# A nanobody on a bacterial four-helix bundle: what each mutation does to predicted binding

What is the target? It is a four helix bundle protein from Bacteria, and the sequence shown may be one domain of it. The binder is a nanobody of 113 residues. Structures and binding effects alike are computed here, not measured, so whether any of these designs really binds is unknown.

Target sequence: MKDFRKLNVWQKAHELALEVYGATASFPRDEIYGLTSQIRRACVSIPANIAEGCGGQGDAEFGRFLQIAMGSASELEYHLILARELGFLKEEDSASLNKQVTEVKRMITVLIQRVKRLAVGSQPSTLRSQRSAVAESR

Starting nanobody, the first baseline: EVQLVESGGGVVQPGGSLRLSCVASRITFRIYTMAWYRQTPGNQRDWLATIASAGATSYADSVKGRFTVSRDNAKNTVYLQMNSLRPEDTALYYCRDSPNDYWGQGTLVTVSS

The predicted pose of the binder on its target:
Amino acid sequence: MKDFRKLNVWQKAHELALEVYGATASFPRDEIYGLTSQIRRACVSIPANIAEGCGGQGDAEFGRFLQIAMGSASELEYHLILARELGFLKEEDSASLNKQVTEVKRMITVLIQRVKRLAVGSQPSTLRSQRSAVAESR
Amino acid sequence: EVQLVESGGGVVQPGGSLRLSCVASRITFRIYTMAWYRQTPGNQRDWLATIASAGATSYADSVKGRFTVSRDNAKNTVYLQMNSLRPEDTALYYCRDSPNDYWGQGTLVTVSS
Repeated sequence: MKDFRKLNVWQKAHELALEVYGATASFPRDEIYGLTSQIRRACVSIPANIAEGCGGQGDAEFGRFLQIAMGSASELEYHLILARELGFLKEEDSASLNKQVTEVKRMITVLIQRVKRLAVGSQPSTLRSQRSAVAESR
Repeated sequence: EVQLVESGGGVVQPGGSLRLSCVASRITFRIYTMAWYRQTPGNQRDWLATIASAGATSYADSVKGRFTVSRDNAKNTVYLQMNSLRPEDTALYYCRDSPNDYWGQGTLVTVSS
């Protein structure tokens, strides 16, 4: 079991969620159950899924929750584009939030790749492939 | 470009207090999430506290109740009030501009009798 609070990606995702809650506080009241709700749900889902993966059993489960977190980050990215184009976010705030989402996505990608490498490294797939080729041709 | 300058470090006795400051300078630049870290020799930087643009805070368990982070957005400054200091709080203290991953040079805090 991993302590999610020690993961840099979780910390960055948590910070992003705090900034999104602050930035969306001034959105039109008509959006309380619209874009405001959707954007906040997406941003909270990122650190929540990272944390859930840390509470699970093994690297495969961690990798699965990281993929869910990546989906939420992409959804948030779209919501930020929409919020900017609707005029709900100032350009400066939109740029900062987009940079933060991009960094979180990069960090999640690195972790997913590590989890996949660990799973592949535990199997002798190269030896199996070479053995099959030798048996077939020779 | 953001330059972060920490100050307020020094030597204090156990149980004492210090207030650290971190000033973001050089431009009319709005700061967003800011965080405090500390580092002892041979170890990675440990996260201590975070403060968002709108003032929401979070703390590491090791400092919760003893350290308080605050900000003055008009001055582009964040503070770390450190109370009930212990010898294990001896470290180089850094502030960080989290969205941009800028770090200050650090300010040294030494807690010794």

Where does the nanobody sit? In the starting model it lies across two helical stretches of the target, one around Gln11 to Glu19 and the other around Glu92 to Glu103. The surface is strongly charged: acidic Glu15, Glu19, Glu92, Asp93 and Glu103 lie among basic Lys12 and Lys99, with Leu18 as a greasy spot. All three CDRs take part. Residues are numbered sequentially along each chain, not by an antibody scheme.

Each variant below is compared with the baseline, meaning the best design so far.

## 1. Tyr32Arg + Pro99Val

After the Tyr32Arg + Pro99Val mutations, in CDR1 and CDR3, does binding to the target go down?

Prediction: Yes, it goes down, and by a lot. The baseline stays as it is.

In the baseline, the binder's Tyr32 packs against target Glu19, Asp93 and Ser96 and hydrogen-bonds to Glu92 and Asp93, while Pro99 packs on Gln100. The variant's contacts can't be modelled with confidence. An Arg might be expected to like these acids, so charge alone doesn't explain the drop. One possible reason is the loss of tyrosine's ring and hydroxyl, but the two mutations can't be separated.

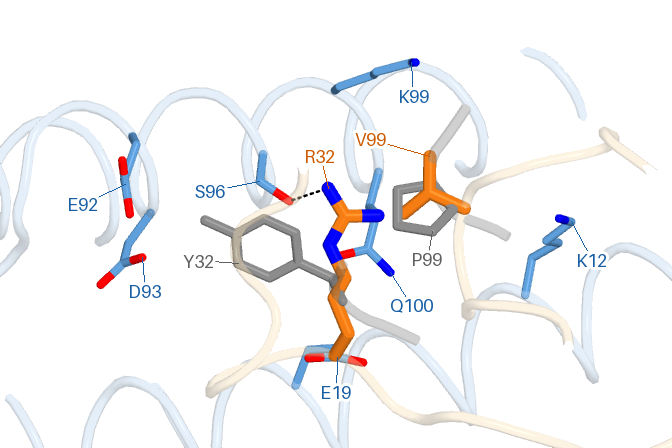
Close-up of Tyr32Arg + Pro99Val, with the old side chains in gray, the new ones in orange and target residues, including Glu92, Asp93 and Gln100, in blue. In every panel, a dashed line is a polar contact in that particular model; the text goes by what most predictions agree on, which may be fewer bonds.

## 2. Tyr32Phe + Ser58Thr

Could you give me your best estimate of whether Tyr32Phe + Ser58Thr strengthens, weakens or preserves binding to the target?

Prediction: Weakens, by this estimate, and strongly. The baseline is kept.

Tyr32, in CDR1, makes the contacts described above; Ser58, in CDR2, only grazes target His14. Phe keeps the aromatic ring but has no hydroxyl, so it can't make the side-chain hydrogen bonds open to Tyr beside Glu92 and Asp93. That is a likely part of the loss, though the model gives no reliable new contacts and Ser58Thr may contribute.

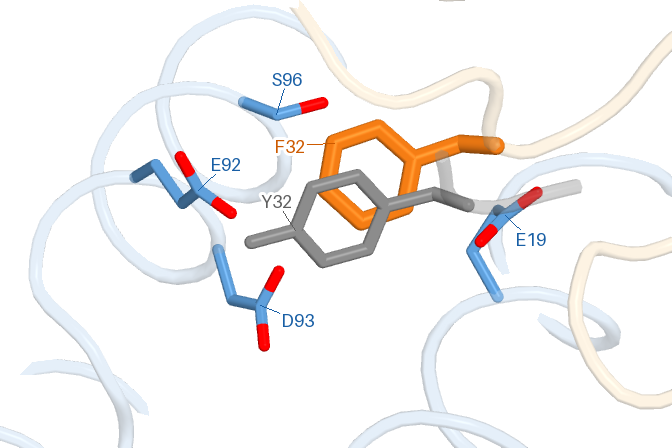
Close-up of Tyr32Phe with target residues Glu19, Glu92, Asp93 and Ser96.

## 3. Ser53Arg

What's the verdict on Ser53Arg, a single mutation in CDR2?

Prediction: Unfavourable, with weaker binding. The drop is plain rather than large, and the baseline stands.

Ser53 hydrogen-bonds to target Glu19 through both its backbone and its side chain. Arg carries a charge opposite to that of Glu19, yet the variant is still predicted to be weaker. The likely problem is size: a long side chain replaces a very small one. Where Arg53 settles is uncertain in the model.

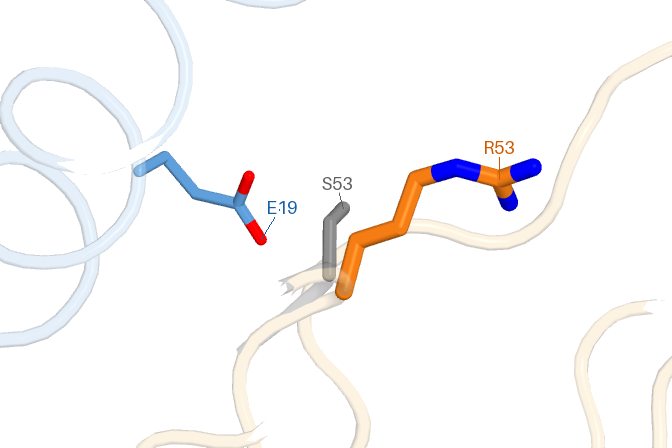
Close-up of Ser53Arg beside target Glu19, with the variant laid onto the earlier design's pose.

## 4. Ser98Asn

Does the Ser98Asn variant enhance binding of the binder to the target?

Prediction: No, it reduces binding, and the loss is large. The baseline doesn't change.

Ser98 is in CDR3, where its backbone hydrogen-bonds to target Lys12 and the residue also hydrogen-bonds to Glu15. Asn is polar too, so polarity isn't what is missing. It is bulkier than Ser, which may disturb a close fit, but the model doesn't show its contacts reliably.

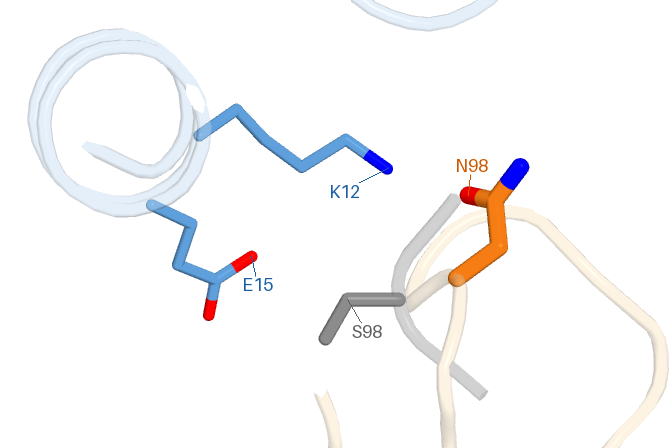
Close-up of Ser98Asn near target Lys12 and Glu15, with the variant laid onto the earlier design's pose.

## 5. Ala56Phe

After the Ala56Phe mutation in CDR2, is binding to the target going down?

Prediction: No, it goes up instead, and by a large margin. This variant becomes the new baseline.

Ala56 makes only slight contact with target Leu18. Phe56 packs against both Leu18 and Tyr21. The mutation is alone, so the gain belongs to it, and the probable reason is that a large aromatic side chain covers more of this greasy patch than a methyl group can.

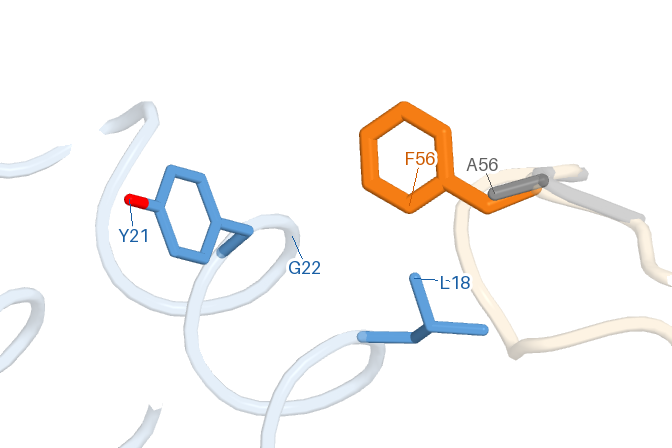
Close-up of Ala56Phe with target residues Leu18, Tyr21 and Gly22.

## 6. Phe56Tyr + Pro99Ala

What is your best estimate for Phe56Tyr + Pro99Ala: is binding strengthened, weakened or preserved?

Prediction: Weakened, by this estimate, and heavily. Phe56 and Pro99 stay in the baseline.

The local contacts hardly change. Tyr56 still packs on target Leu18 and Tyr21, and Ala99 still packs on Gln100. Elsewhere, Ser58 gains a hydrogen bond to His14, while Arg30 loses its salt bridge with Asp93. That lost charge pairing may matter, but the contacts don't clearly account for so large a drop or say which mutation causes it.

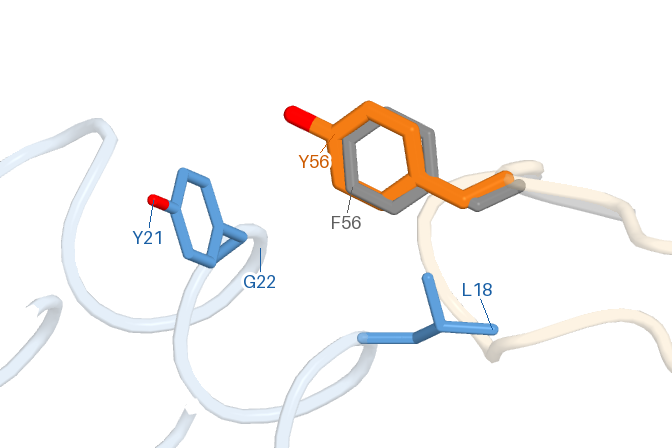
Close-up of Phe56Tyr with target residues Leu18, Tyr21 and Gly22.

## 7. Thr33Glu + Phe56Met

What's the verdict on Thr33Glu + Phe56Met?

Prediction: Unfavourable, with much weaker binding. The baseline remains.

Thr33, in CDR1, packs on target Glu15 and hydrogen-bonds to Glu19, through its backbone as well as its side chain. Glu33 brings a negative charge to a place where two target acids already sit, so repulsion is a likely reason. Met56 also gives up the aromatic ring that packs on Leu18 and Tyr21. The variant's contacts are uncertain, and the shares of the two mutations are unknown.

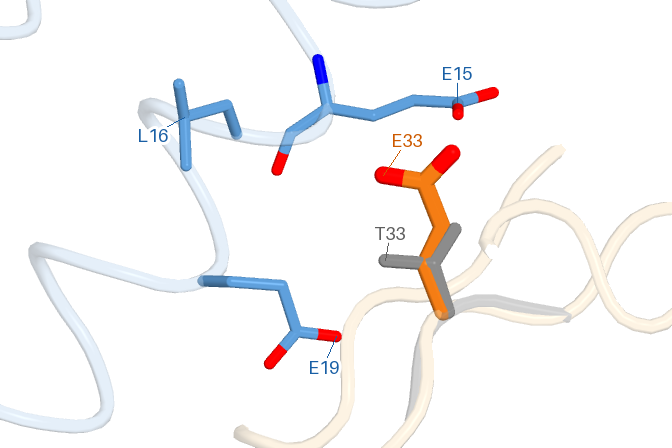
Close-up of Thr33Glu near target Glu15, Leu16 and Glu19, with the variant laid onto the earlier design's pose.

## 8. Pro99Tyr + Asn100Asp

Does the Pro99Tyr + Asn100Asp variant, with two neighbouring changes in CDR3, enhance binding?

Prediction: No, it reduces binding, by a large amount. The baseline is unchanged.

Pro99 packs on target Gln100, and Asn100 hydrogen-bonds to Lys99. An Asp facing a Lys is sound on charge, so position 100 isn't the obvious culprit. Tyr99 is bulkier than Pro and lacks its backbone rigidity, which may be the trouble. This pair can't settle it, and its new contacts aren't reliably modelled.

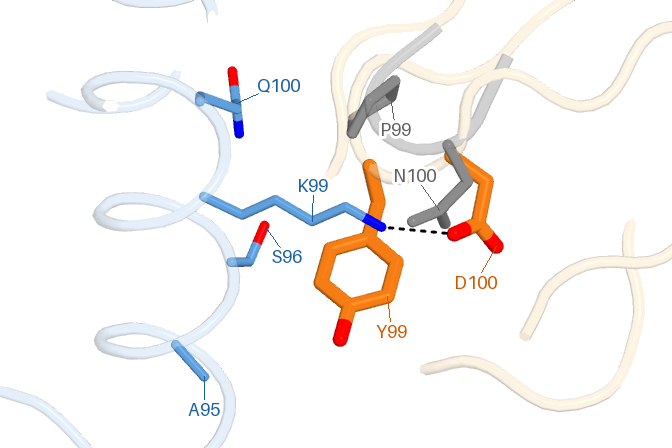
Close-up of Pro99Tyr + Asn100Asp with target residues Ala95, Ser96, Lys99 and Gln100.

## 9. Thr33Ala + Ser53Tyr

After the Thr33Ala + Ser53Tyr mutations, does binding to the target go down?

Prediction: Yes, it goes down sharply. The baseline keeps Thr33 and Ser53.

Both residues hydrogen-bond to target Glu19, each through backbone and side chain. Ala33 has no hydroxyl, so its side chain can't hydrogen-bond to the acid, and Tyr53 puts a large ring where a small residue sits. Either could hurt. The result belongs to the pair, with no dependable view of the new contacts.

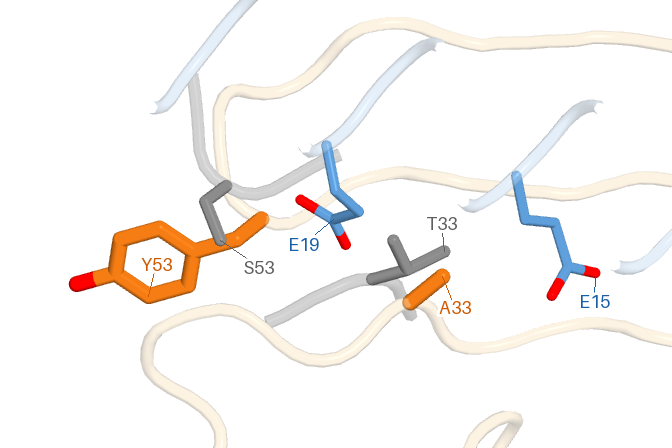
Close-up of Thr33Ala + Ser53Tyr with target residues Glu15 and Glu19.

## 10. Arg30Ser + Pro99Tyr

Would you estimate that Arg30Ser + Pro99Tyr strengthens, weakens or preserves binding to the target?

Prediction: Weakens, by this estimate, and by a lot. The baseline is retained.

Arg30, in CDR1, forms a salt bridge with target Asp93. Ser30 is neutral and can't replace it, which is a plausible cause. Pro99, which packs on Gln100, changes at the same time, so the loss can't be pinned on either mutation. The variant's own contacts remain unclear.

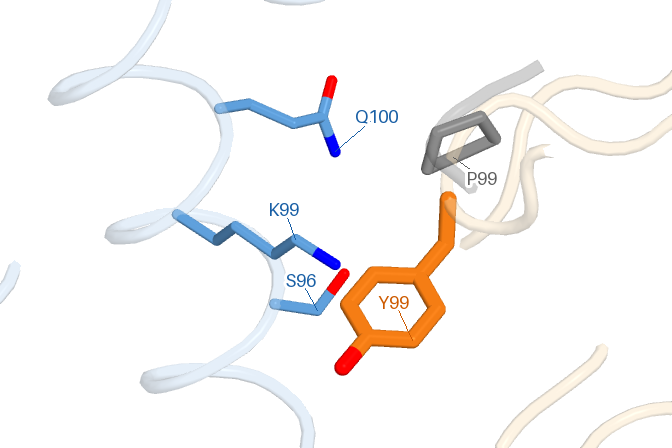
Close-up of Pro99Tyr with target residues Ser96, Lys99 and Gln100.

## 11. Ala52Asn

What's the verdict on Ala52Asn in CDR2?

Prediction: Unfavourable, with far weaker binding. Ala52 stays in the baseline.

Ala52 packs on target Leu18. Asn is larger and polar, so it probably suits this small, greasy contact poorly. The mutation is alone, so the predicted loss is its own, although the model doesn't place the new side chain with confidence.

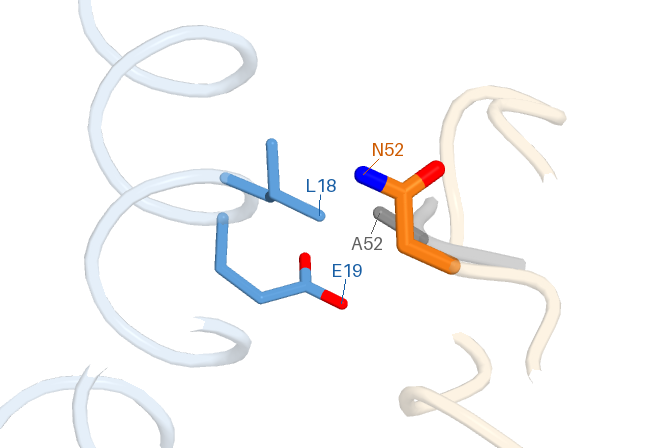
Close-up of Ala52Asn with target residues Leu18 and Glu19.

## 12. Ser58Thr + Ser98Asp

Does the Ser58Thr + Ser98Asp variant enhance binding of the binder to the target?

Prediction: No, it reduces binding, and strongly. The baseline holds.

Ser58 only skims target His14, while the backbone of Ser98 hydrogen-bonds to Lys12. An Asp near a Lys could look attractive, but Asp, like the Asn tried earlier at position 98, is bulkier than Ser. A tight fit there would agree with both results. Ser58Thr also changes here, so the inference is tentative, and the new contacts are unresolved.

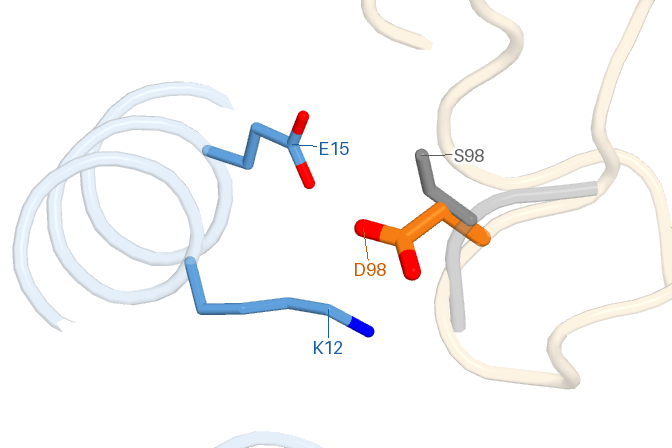
Close-up of Ser98Asp near target Lys12 and Glu15, with the variant laid onto the earlier design's pose.

## 13. Pro99Leu

After the Pro99Leu mutation in CDR3, is binding to the target going down?

Prediction: Yes, it goes down, by a large amount. The baseline keeps Pro99.

This happens even though the contacts look richer: Pro99 packs on target Gln100 alone, whereas Leu99 packs on Ser96, Lys99 and Gln100. The contacts don't explain the result. One possibility is that Leu lacks proline's backbone rigidity, as do Val, Ala and Tyr, the other residues tried here in pairs.

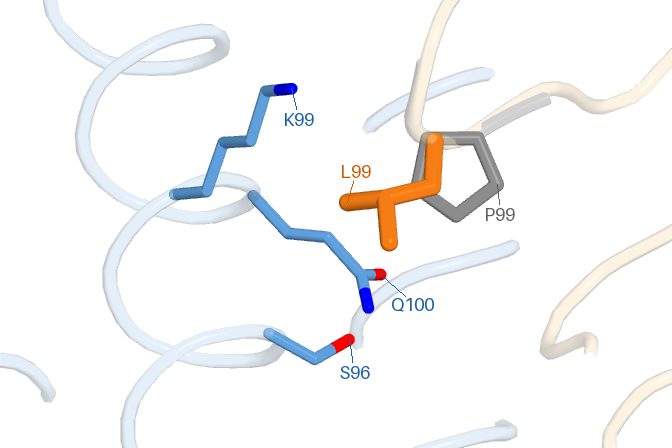
Close-up of Pro99Leu with target residues Ser96, Lys99 and Gln100.

## 14. Ser53Val + Asp101His

What's your best estimate for Ser53Val + Asp101His: stronger, weaker or preserved binding?

Prediction: Weaker, by this estimate, and markedly so. The baseline is not replaced.

Ser53 hydrogen-bonds to target Glu19. Asp101, in CDR3, forms a salt bridge with Lys12 while sitting uncomfortably near Glu103. Val can't hydrogen-bond through its side chain, and His gives up the negative charge that pairs with Lys12. Both changes plausibly cost binding, but their shares are unknown and the new contacts are poorly defined.

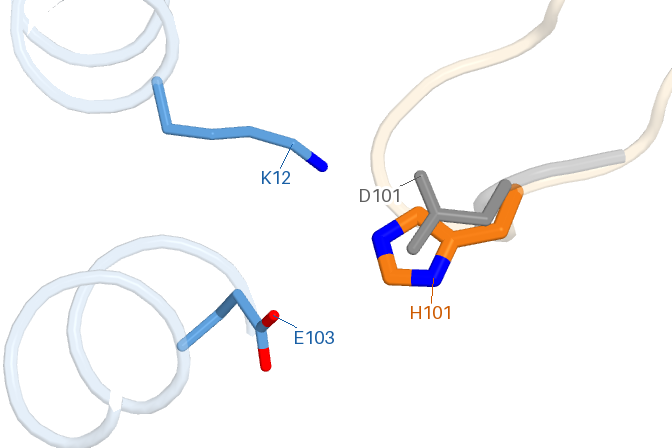
Close-up of Asp101His near target Lys12 and Glu103, with the variant laid onto the earlier design's pose.

## 15. Phe29Ser + Asn100Asp

What's the verdict on Phe29Ser + Asn100Asp?

Prediction: Favourable: binding improves, by a plain margin. This variant becomes the new baseline.

Phe29, in CDR1, packs on target Glu92 and Asp93; Ser29 hydrogen-bonds to Ser96 instead. Asn100's hydrogen bond to Lys99 becomes a salt bridge from Asp100, and this pairing of opposite charges is a likely help. CDR1 also shifts its contacts: Ile31 now packs on Glu19 and Asp93, while Tyr32 loses its packing on both and its hydrogen bond to Asp93. The gain belongs to the pair.

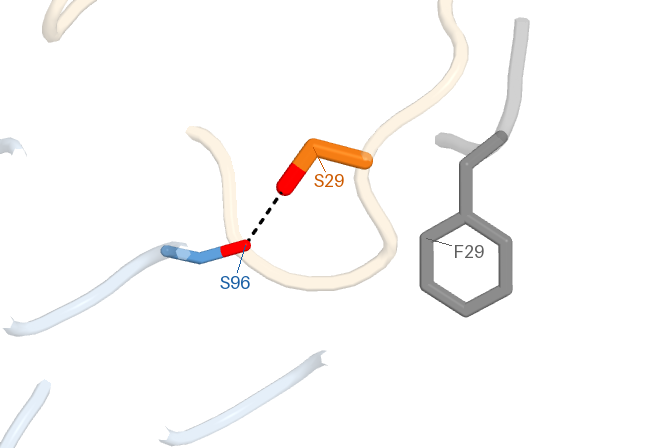
Close-up of Phe29Ser with target Ser96, with the old binder laid onto the new pose.

## 16. Ile31Ala + Ser58Leu

Does the Ile31Ala + Ser58Leu variant enhance binding?

Prediction: No, it reduces binding, and the drop is large. The baseline stays.

Ile31 packs on target Glu19, Asp93, Ser96 and Leu97. Ala31 packs only on Leu97, though its backbone hydrogen-bonds to Ser96 and Gln100. Leu58 packs on His14 but loses the hydrogen bond that Ser58 makes to it. Thr33 also loses a hydrogen bond to Gln100, and Trp47 its packing on Gln11. The smaller Ala31 side chain probably covers less surface, but the two mutations aren't isolated.

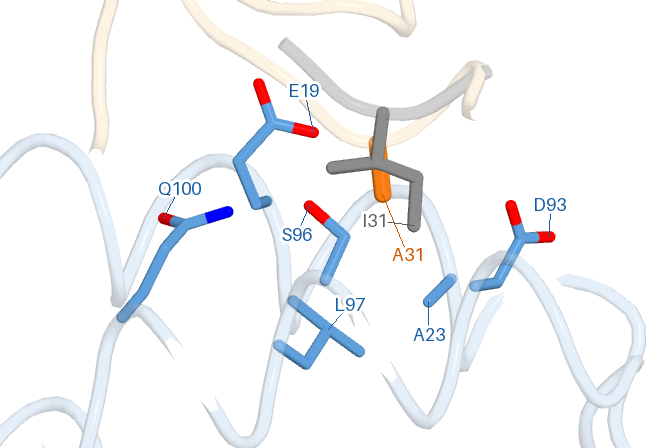
Close-up of Ile31Ala with target residues including Glu19, Asp93, Ser96 and Leu97.

## 17. Thr50Asp

After the Thr50Asp mutation in CDR2, does binding to the target go down?

Prediction: Yes, it goes down, and steeply. The baseline keeps Thr50.

Thr50 packs on target Glu15. Asp50 sets a negative charge beside another one, so repulsion is the likely reason. The mutation stands alone, so the loss is its own, even though its exact contacts aren't confidently modelled.

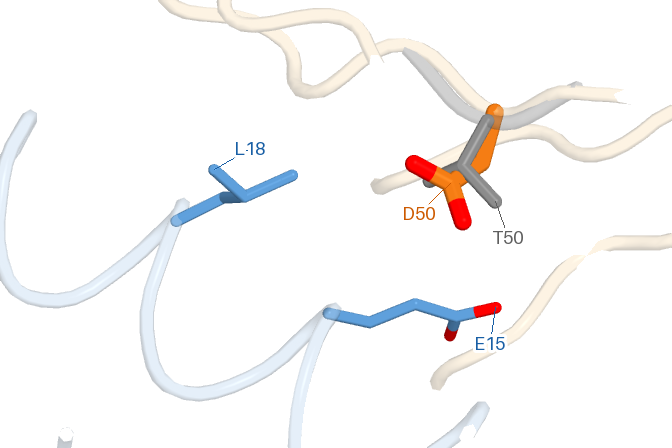
Close-up of Thr50Asp near target Glu15 and Leu18, with the variant laid onto the earlier design's pose.

## 18. Ser29Lys + Thr33Ser

Could you estimate whether Ser29Lys + Thr33Ser strengthens, weakens or preserves binding to the target?

Prediction: Strengthens, by this estimate, and plainly. This variant becomes the baseline.

Lys29 gives up Ser29's hydrogen bond to target Ser96 and sits near Lys99, a like charge that should not help. Ser33 keeps the small hydroxyl side chain, packs on Glu15 and hydrogen-bonds to Glu19 through backbone and side chain, while the bond to Gln100 goes. Tyr32 regains its packing on Glu19 and its hydrogen bond to Asp93, and Arg30's backbone hydrogen-bonds to Glu92. These regained contacts may outweigh the losses, but neither mutation can claim the credit alone.

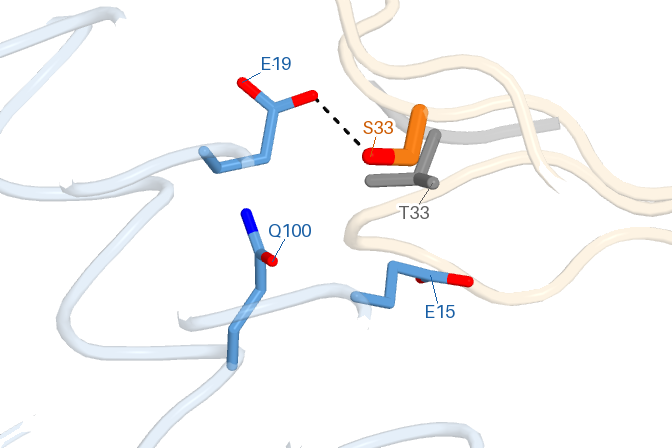
Close-up of Thr33Ser with target residues Glu15, Glu19 and Gln100.

## Which design is best overall?

It is the last variant, which carries Phe29Lys, Thr33Ser, Ala56Phe and Asn100Asp relative to the start. Its binding is predicted to be far stronger than the starting design's, and its interface is modelled with confidence.

Final sequence: EVQLVESGGGVVQPGGSLRLSCVASRITKRIYSMAWYRQTPGNQRDWLATIASAGFTSYADSVKGRFTVSRDNAKNTVYLQMNSLRPEDTALYYCRDSPDDYWGQGTLVTVSS

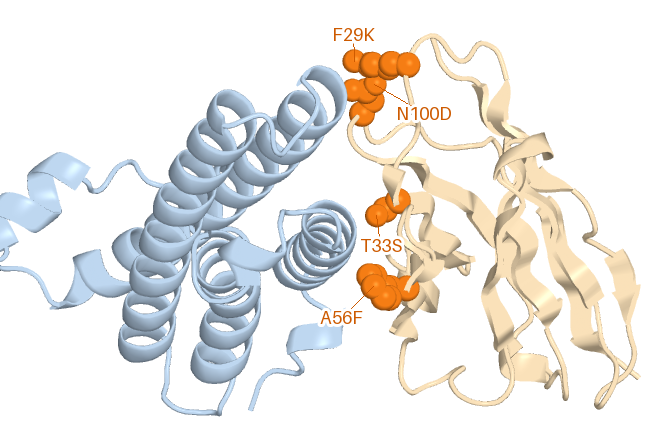
The whole final complex, with the target in pale blue, the binder in pale orange and the side chains that differ from the start as orange spheres.

## What does this target want from a binder?

The predictions favor a large aromatic residue at binder position 56, over target Leu18 and Tyr21. Phe there gives the clearest gain, since it is tested alone. Tyr and Met appear only in losing pairs, so they are less certain to be poor. Beside it, a small Ala52 is favored against Leu18.

Near target Glu15 and Glu19, the predictions favor small, uncharged residues with a hydroxyl: Ser or Thr at 33, Thr at 50 and Ser at 53. An added acid is best avoided, as Thr50Asp shows alone and Thr33Glu suggests within a pair. Bulk at 53 is also disfavored, even when it brings a positive charge. Ser98 seems equally intolerant of larger residues.

Tyr32 looks worth keeping for its ring and hydroxyl beside Glu19, Asp93 and Ser96, though both replacements are tested in pairs. Opposite charges appear useful at the basic spots: Asp100 faces Lys99, and Asp101 faces Lys12. The support for each also comes from pairs.

Pro99 deserves caution. Leu alone weakens predicted binding despite wider packing, and every pair that replaces this proline loses too. More contacts, then, don't guarantee a better prediction. For this target, the predictions favor matching charge and size at each position over simply adding bulk.